The starting design was a 70-residue helical minibinder modelled against the antitoxin HicB from Actinomycetes.

Target sequence: MKTYTAIASPDEGRWWFIRIPGLGNNPDEGLPTQARRLTDVEPMARDLIAVYLDVPEDSFNVEVKIELPTSVSAHLQHADELRRRAAQAQTEAAAEYRAAARELKANGLTVRDIGKVLDVSHQRAQQLVHSA

Starting binder sequence: MSEKEEKAYHSLKRLKKGNTSIYRGLKESYDDGTLESKDNNFINRMAIVFHKKYGVTYEEFVEVVKEVMQ

Computed backbone of the complex, before any changes:
Amino acid sequence: MKTYTAIASPDEGRWWFIRIPGLGNNPDEGLPTQARRLTDVEPMARDLIAVYLDVPEDSFNVEVKIELPTSVSAHLQHADELRRRAAQAQTEAAAEYRAAARELKANGLTVRDIGKVLDVSHQRAQQLVHSA
Amino acid sequence: MSEKEEKAYHSLKRLKKGNTSIYRGLKESYDDGTLESKDNNFINRMAIVFHKKYGVTYEEFVEVVKEVMQ
């Protein structure tokens, strides 16, 4: 059973612009339509495909994909990058704490005293000293 | 009506019989007097589809829609 993609993007006047690529004479153009609400996108696309191809509307699948404006996508991409950088910074900080704990241990401090120096629990200090 | 317009007419009649989302959008435009408005993006987009499938012009498409809605 063939699956068609309906690409929905925000349009002026609180409309969703819909295009169905791969249909028509030029695949890049696709068939255009619109819907008022996002939940109306699938039925509108389904009706359009059925009429254009002269097939029953229950003979194929429709997958709706949302295409965001470039500015919106850029904000989301930047937020994801910031989250990745924060995770990396936390990983690096943990590595530095491990290095500090192991150096203190090599200098003869007890695990209990290492915990006090590093302001972490005794259990955490033990983990830091024993990690590879 | 030309052969192209006749094919478009029968396609629209099928859409009407099925009470499709396309038919309801066309009916709304007909009832509120915006069917011939150049600012009606829905009509403009449907005219593109019917042109690609049947070769009808925008004007021919609008006239066929009127025939279906009478």

Helix 3 of the binder supplied most of the interface. Its F42, M46, I48 and V49 covered a patch formed by target L31 to Q34, M44 and L48, while its R45 and K53 made salt bridges to target D11 and D54, respectively. Binder T20, S21 and I22, where a loop enters helix 2, gathered around target D47. From helix 1, R14 paired with target D54 and L15 rested on target V51.

The structures and binding effects described here may be plausible, but all were computed rather than measured.

## Step 1: F42S

F42S seemed to leave predicted affinity for the target lower. In helix 3, the phenylalanine had lain against target Q34 and M44, with a backbone hydrogen bond to Q34. The serine variant could not be placed reliably, so the loss of a large nonpolar surface is only a likely cause. The starting design remained the running best.

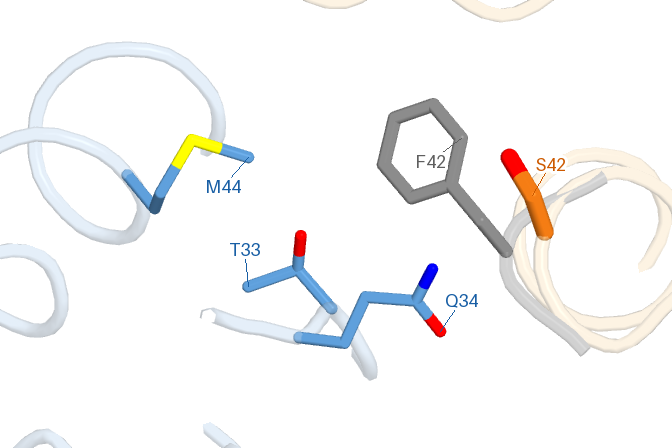
Binder mutation F42S, with the old side chain in gray, the new one in orange, and target T33, Q34 and M44 in blue. Dashes in these pictures mark polar contacts in a single prediction; the text counts only contacts that most of the models share.

## Step 2: K52Q

Swapping in K52Q was predicted to make the design a much stronger binder. The helix 3 lysine had only grazed target G30, L31 and Y52, whereas glutamine settled against target loop residue N25 and hydrogen-bonded to its backbone. A neutral side chain able to lie against this loop probably suited the site better than a loosely held charge. K52Q was carried forward.

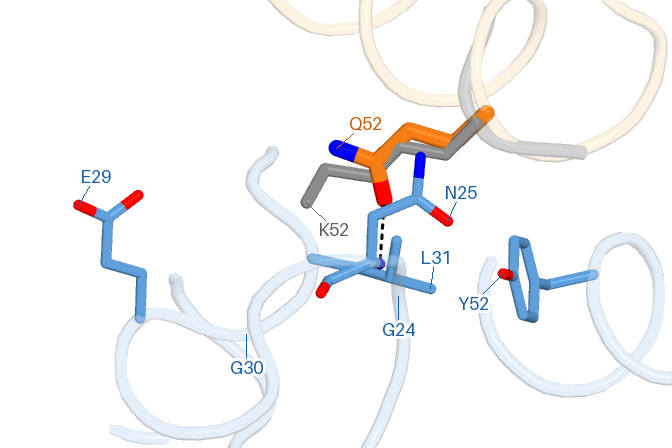
Binder mutation K52Q near target N25, G30, L31 and Y52.

## Step 3: F42I

The F42I variant was set against the running best, and its modelled binding was far inferior. Isoleucine still touched target Q34 but lost the backbone hydrogen bond and the contact with target M44. New contacts from binder R14 and I22 did not compensate, suggesting that a branched aliphatic group is a poor substitute for the flat ring. F42 stayed.

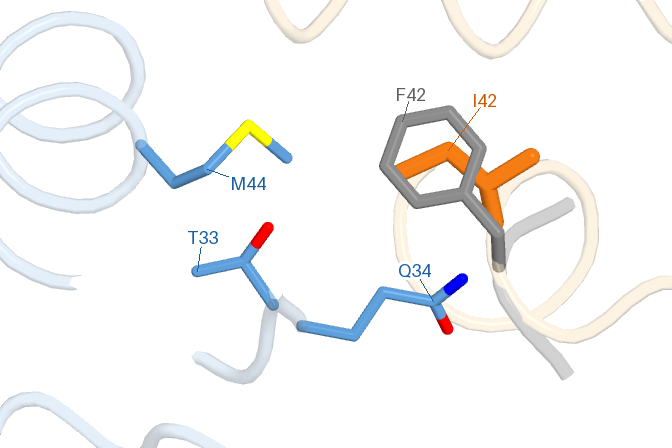
Binder mutation F42I beside target T33, Q34 and M44.

## Step 4: F42H

The computed effect of F42H on binding was strongly detrimental. Histidine preserved the backbone hydrogen bond to target Q34 but no longer nestled against that residue or target M44. Its smaller, more polar ring apparently could not fill the role of phenylalanine, and the mutation was dropped.

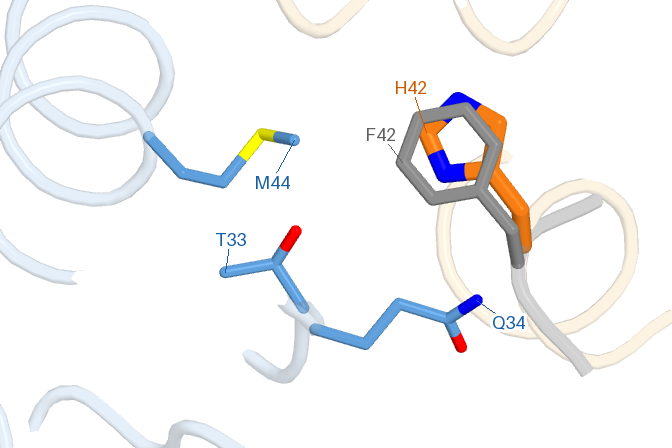
Binder mutation F42H with target T33, Q34 and M44.

## Step 5: N41S

N41S appeared to raise predicted affinity. The asparagine in helix 3 had merely brushed target E12 and Q34, while serine formed a hydrogen bond to Q34. The short side chain may have placed its hydroxyl well for this target strand, outweighing a lost contact between binder M46 and target T33. N41S joined K52Q in the running best.

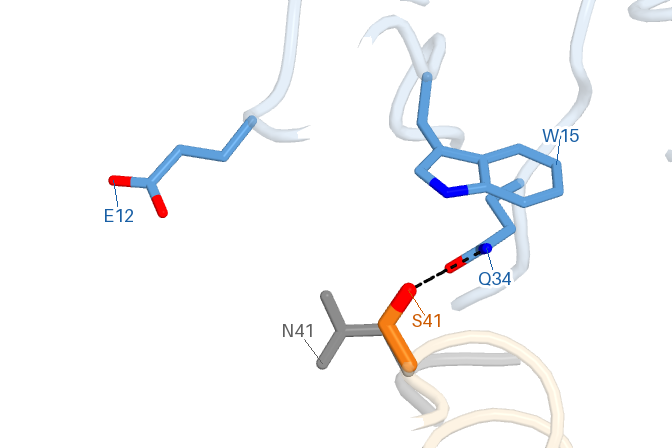
Binder mutation N41S near target E12, W15 and Q34.

## Step 6: S21T

Introducing S21T gave a weaker binder in the prediction. At the start of helix 2, threonine reproduced serine's contact with target M44 and its backbone and side-chain hydrogen bonds to target D47. The contacts therefore did not explain the decline. The running best was unchanged.

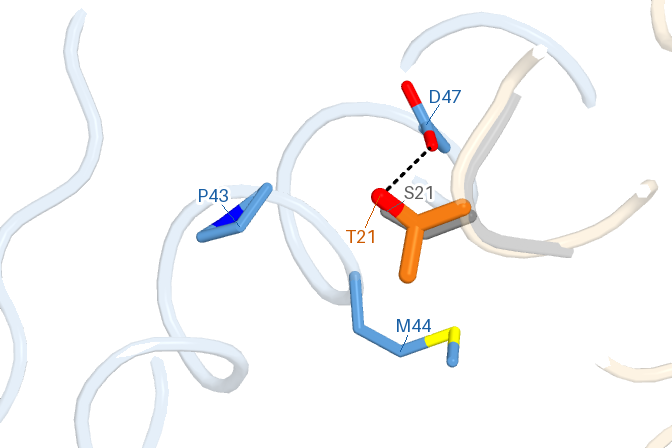
Binder mutation S21T beside target P43, M44 and D47.

## Step 7: I48F

When the I48F variant was compared with the running best, its computed binding was about the same. Both side chains leaned from helix 3 onto target P32, and the larger ring found no further partner. Extra bulk seemed to offer nothing here, so I48 was retained.

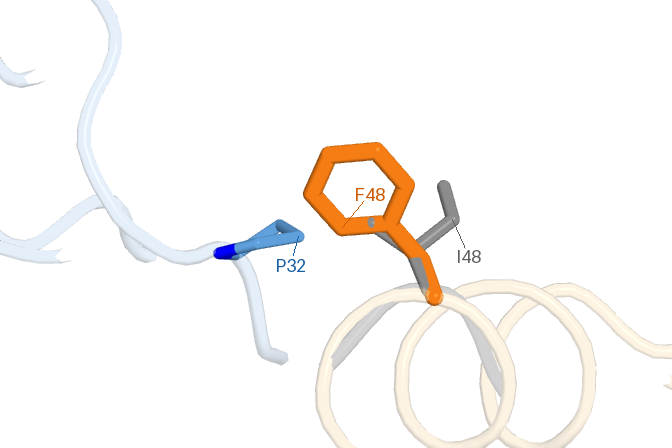
Binder mutation I48F next to target P32.

## Step 8: K53R

The predicted effect of K53R on binding was very unfavorable. Like lysine, arginine at this helix 3 position lay against target Y52 and hydrogen-bonded to its backbone, but the salt bridge to target D54 disappeared. Binder M46 regained target T33 without rescuing the design. Although the charge was conserved, the broader guanidinium group perhaps could not satisfy both partners at once. K53 stayed.

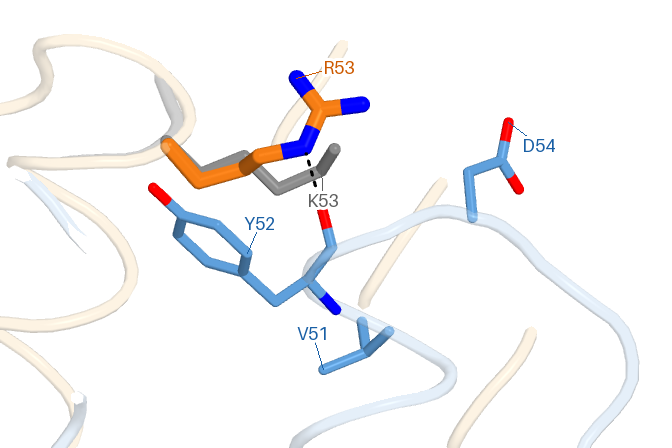
Binder mutation K53R with target V51, Y52 and D54.

## Step 9: R14P

R14P seemed to leave modelled affinity roughly where it was. Proline in helix 1 gave up the salt bridge to target D54 and made no lasting contact of its own. Elsewhere, binder T20 and I22 gained hydrogen bonds to target D47 as binder S21 lost one, and binder F50 met target V51. These shifts may have offset the loss, or the bridge may have mattered little. The mutation was not kept.

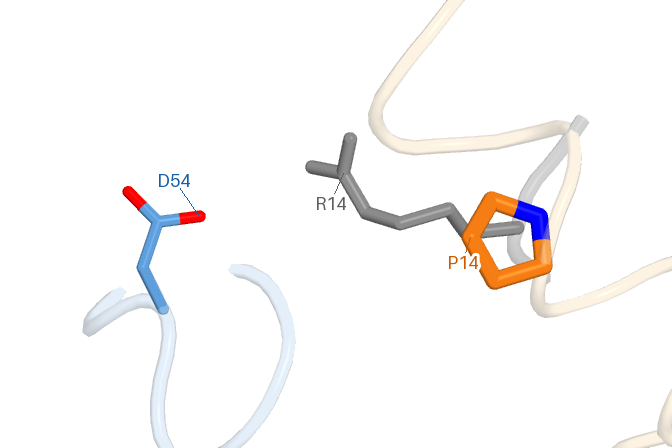
Binder mutation R14P and target D54.

## Step 10: L15Y

Swapping in L15Y was expected to leave a far weaker binder. Tyrosine in helix 1 maintained leucine's contact with target V51 and added hydrogen bonds to the backbone of target A50 and V51, while other contacts appeared elsewhere. These gains did not account for the result, though fitting a bulky, polar-tipped ring here may have carried a cost. L15 remained.

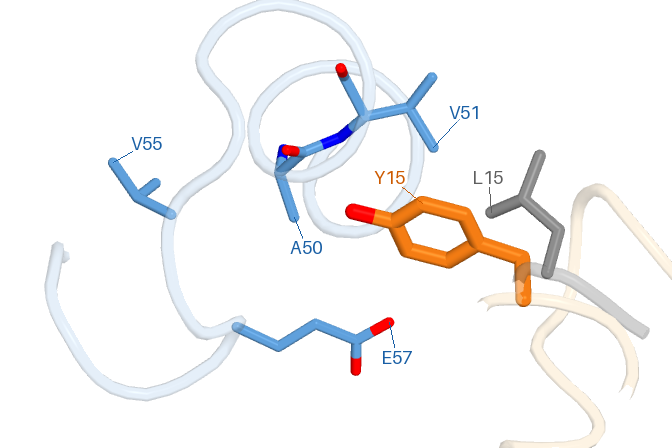
Binder mutation L15Y near target A50, V51, V55 and E57.

## Step 11: S41T

The S41T variant was weighed against the running best, and its predicted binding was essentially indistinguishable. Threonine offered target Q34 a hydrogen bond just as serine had. A small hydroxyl-bearing residue thus seemed sufficient, with room for an extra methyl group. S41 was retained.

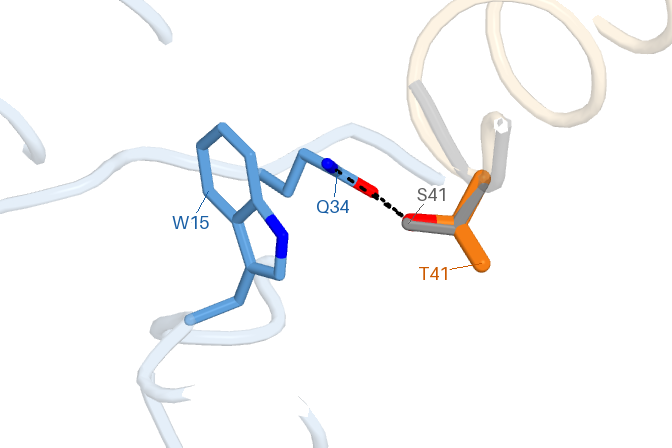
Binder mutation S41T beside target W15 and Q34.

## Step 12: S21P

The modelled effect of S21P on binding was favorable. Proline surrendered serine's hydrogen bonds to target D47 but fitted against P43, M44 and D47 on the target helix. Binder T20 and the backbone of binder I22 took over the hydrogen bonding to D47. Proline often suits the first turn of a helix, and here it may have steadied helix 2 while broadening the contact. S21P was carried forward with N41S and K52Q.

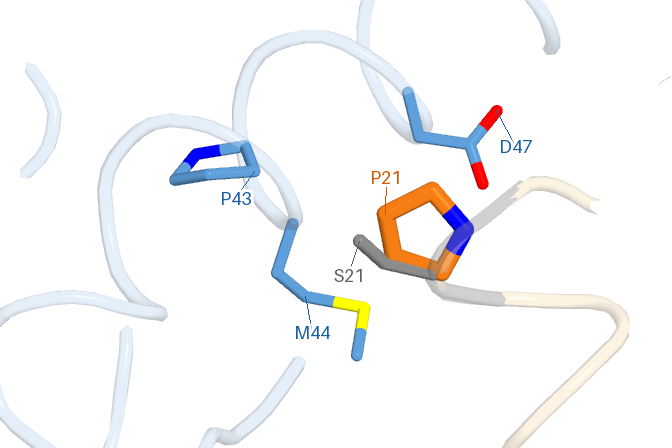
Binder mutation S21P with target P43, M44 and D47.

## Step 13: T20Y

T20Y appeared to lower predicted affinity sharply. Tyrosine in the binder loop touched target D47 and E57 but lacked threonine's hydrogen bond to D47. The salt bridge from binder R14 to target D54 also vanished. The added surface was probably poor compensation for these polar interactions, and T20 stayed.

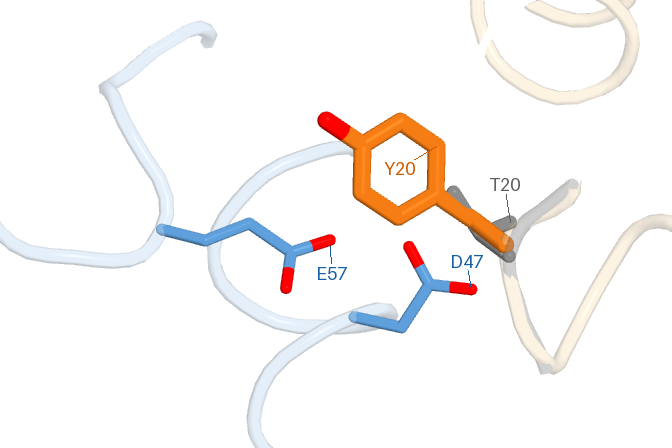
Binder mutation T20Y near target D47 and E57.

## Step 14: I22H

Substituting I22H gave what was computed to be an about equally good binder. Histidine in helix 2 retained the contacts with target D47 and L48, reached target T33 and M44, and added hydrogen bonds to T33 and D47. Meanwhile, binder F42 lost touch with target M44. The cost of taking a polar ring out of water may have cancelled the gains. I22 was kept.

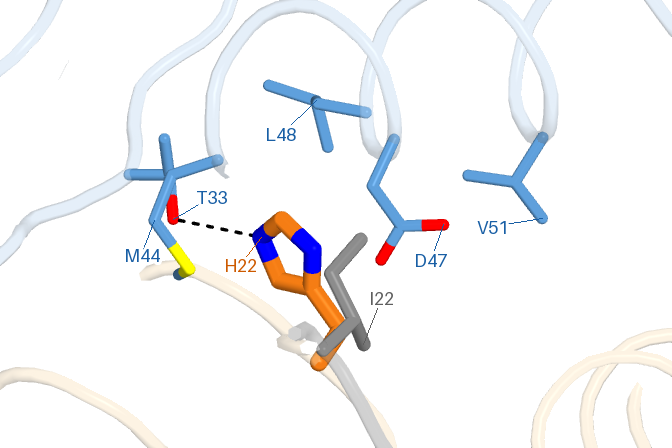
Binder mutation I22H among target T33, M44, D47 and L48.

## Step 15: R45W

The R45W variant was set against the running best, and its predicted binding was comparable. Tryptophan in helix 3 lost arginine's salt bridge to target D11 and hydrogen bond to target Q34, yet still covered target F17 and P32. Nearby contacts were reshuffled, with binder S41 and F42 reaching target W15 and binder I48 leaving target P32. Aromatic packing apparently could stand in for the polar links without improving on them. R45 remained.

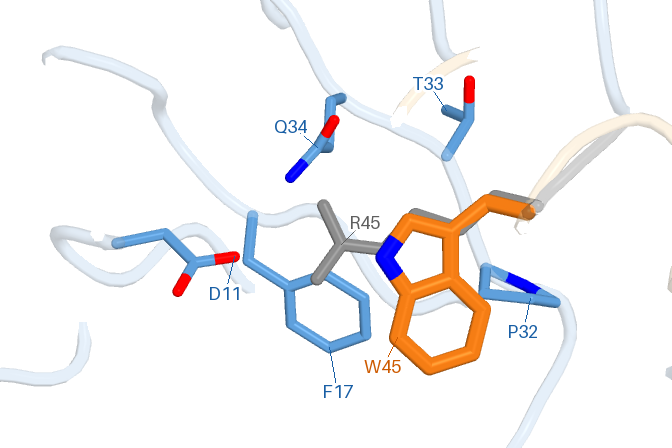
Binder mutation R45W with target D11, F17, P32 and Q34.

## Step 16: Q52I

The computed effect of Q52I on binding was roughly neutral. Isoleucine could not make glutamine's hydrogen bond to the backbone of target N25, but it sat against target G24, N25 and Y52. This suggested that the benefit in step 2 owed more to close contact with the loop, or to removing lysine, than to that particular bond. Q52 stayed.

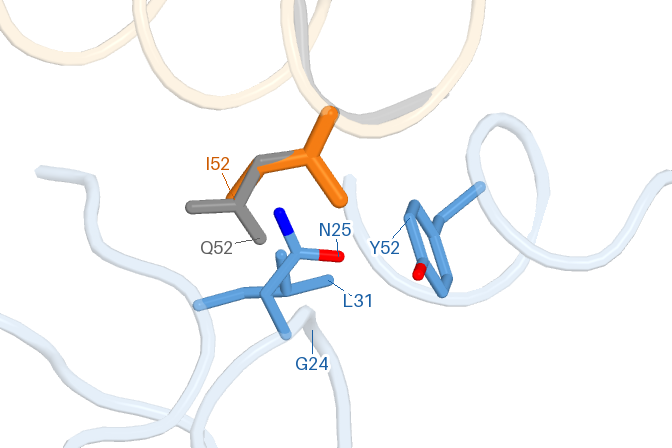
Binder mutation Q52I near target G24, N25, L31 and Y52.

## Step 17: F42Y

F42Y seemed to leave predicted affinity about where it was. Tyrosine held both the backbone hydrogen bond and the packing with target Q34, although it lost target M44. Given the results for serine, isoleucine and histidine, a six-membered aromatic ring against Q34 looked like the important feature. The running best kept F42.

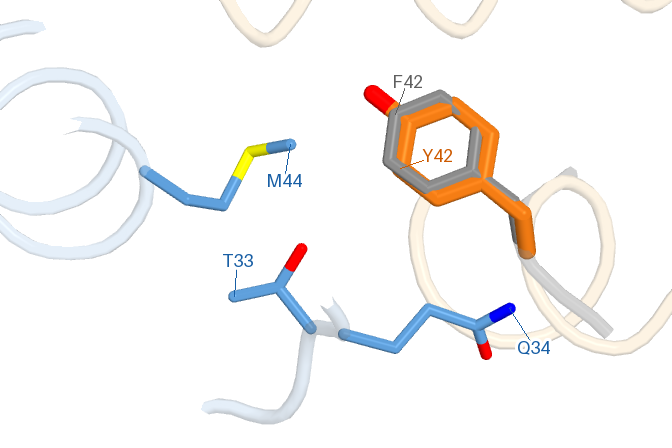
Binder mutation F42Y beside target T33, Q34 and M44.

## Step 18: Q52N

Swapping in Q52N left a similarly good binder in the model. Asparagine preserved glutamine's interactions with target N25, added a hydrogen bond to its side chain, and touched target L31 and Y52. Binder V49 and K53 also gained contacts. Once a neutral residue lay against the target loop, further contacts seemed to add little, and Q52 was retained.

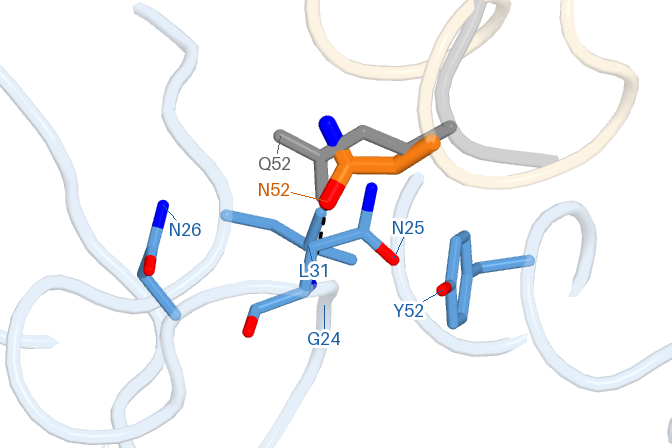
Binder mutation Q52N with target N25, L31 and Y52.

## The resulting design

The best design overall was S21P+N41S+K52Q. It was predicted to bind far better than the starting design, and its interface was modelled with confidence.

Final binder sequence: MSEKEEKAYHSLKRLKKGNTPIYRGLKESYDDGTLESKDNSFINRMAIVFHQKYGVTYEEFVEVVKEVMQ

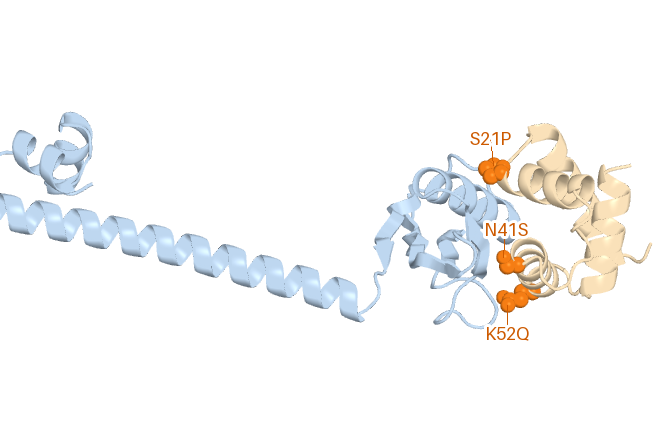
The whole final complex, with the target in pale blue, the binder in pale orange, and the side chains of S21P+N41S+K52Q as orange spheres.

## What HicB wants from a binder

The predictions favored an interface carried by binder helix 3. Position 42 needed phenylalanine or tyrosine against target Q34, and position 53 did best with lysine reaching both target Y52 and D54. Serine or threonine at binder position 41 supplied a hydrogen bond to target Q34, while glutamine, asparagine or isoleucine at position 52 suited the target loop at N25. Around target D47, the favored binder arrangement was threonine at 20 followed by proline at 21, with leucine at 15 resting on target V51.

Binder positions 14, 22, 45 and 48 each tolerated the one alternative tried. The predictions argued against serine, isoleucine or histidine at 42, tyrosine at 15 or 20, threonine at 21, lysine at 52 and arginine at 53. They also cautioned against assuming that a conservative mutation is harmless, or that extra contacts will raise predicted affinity.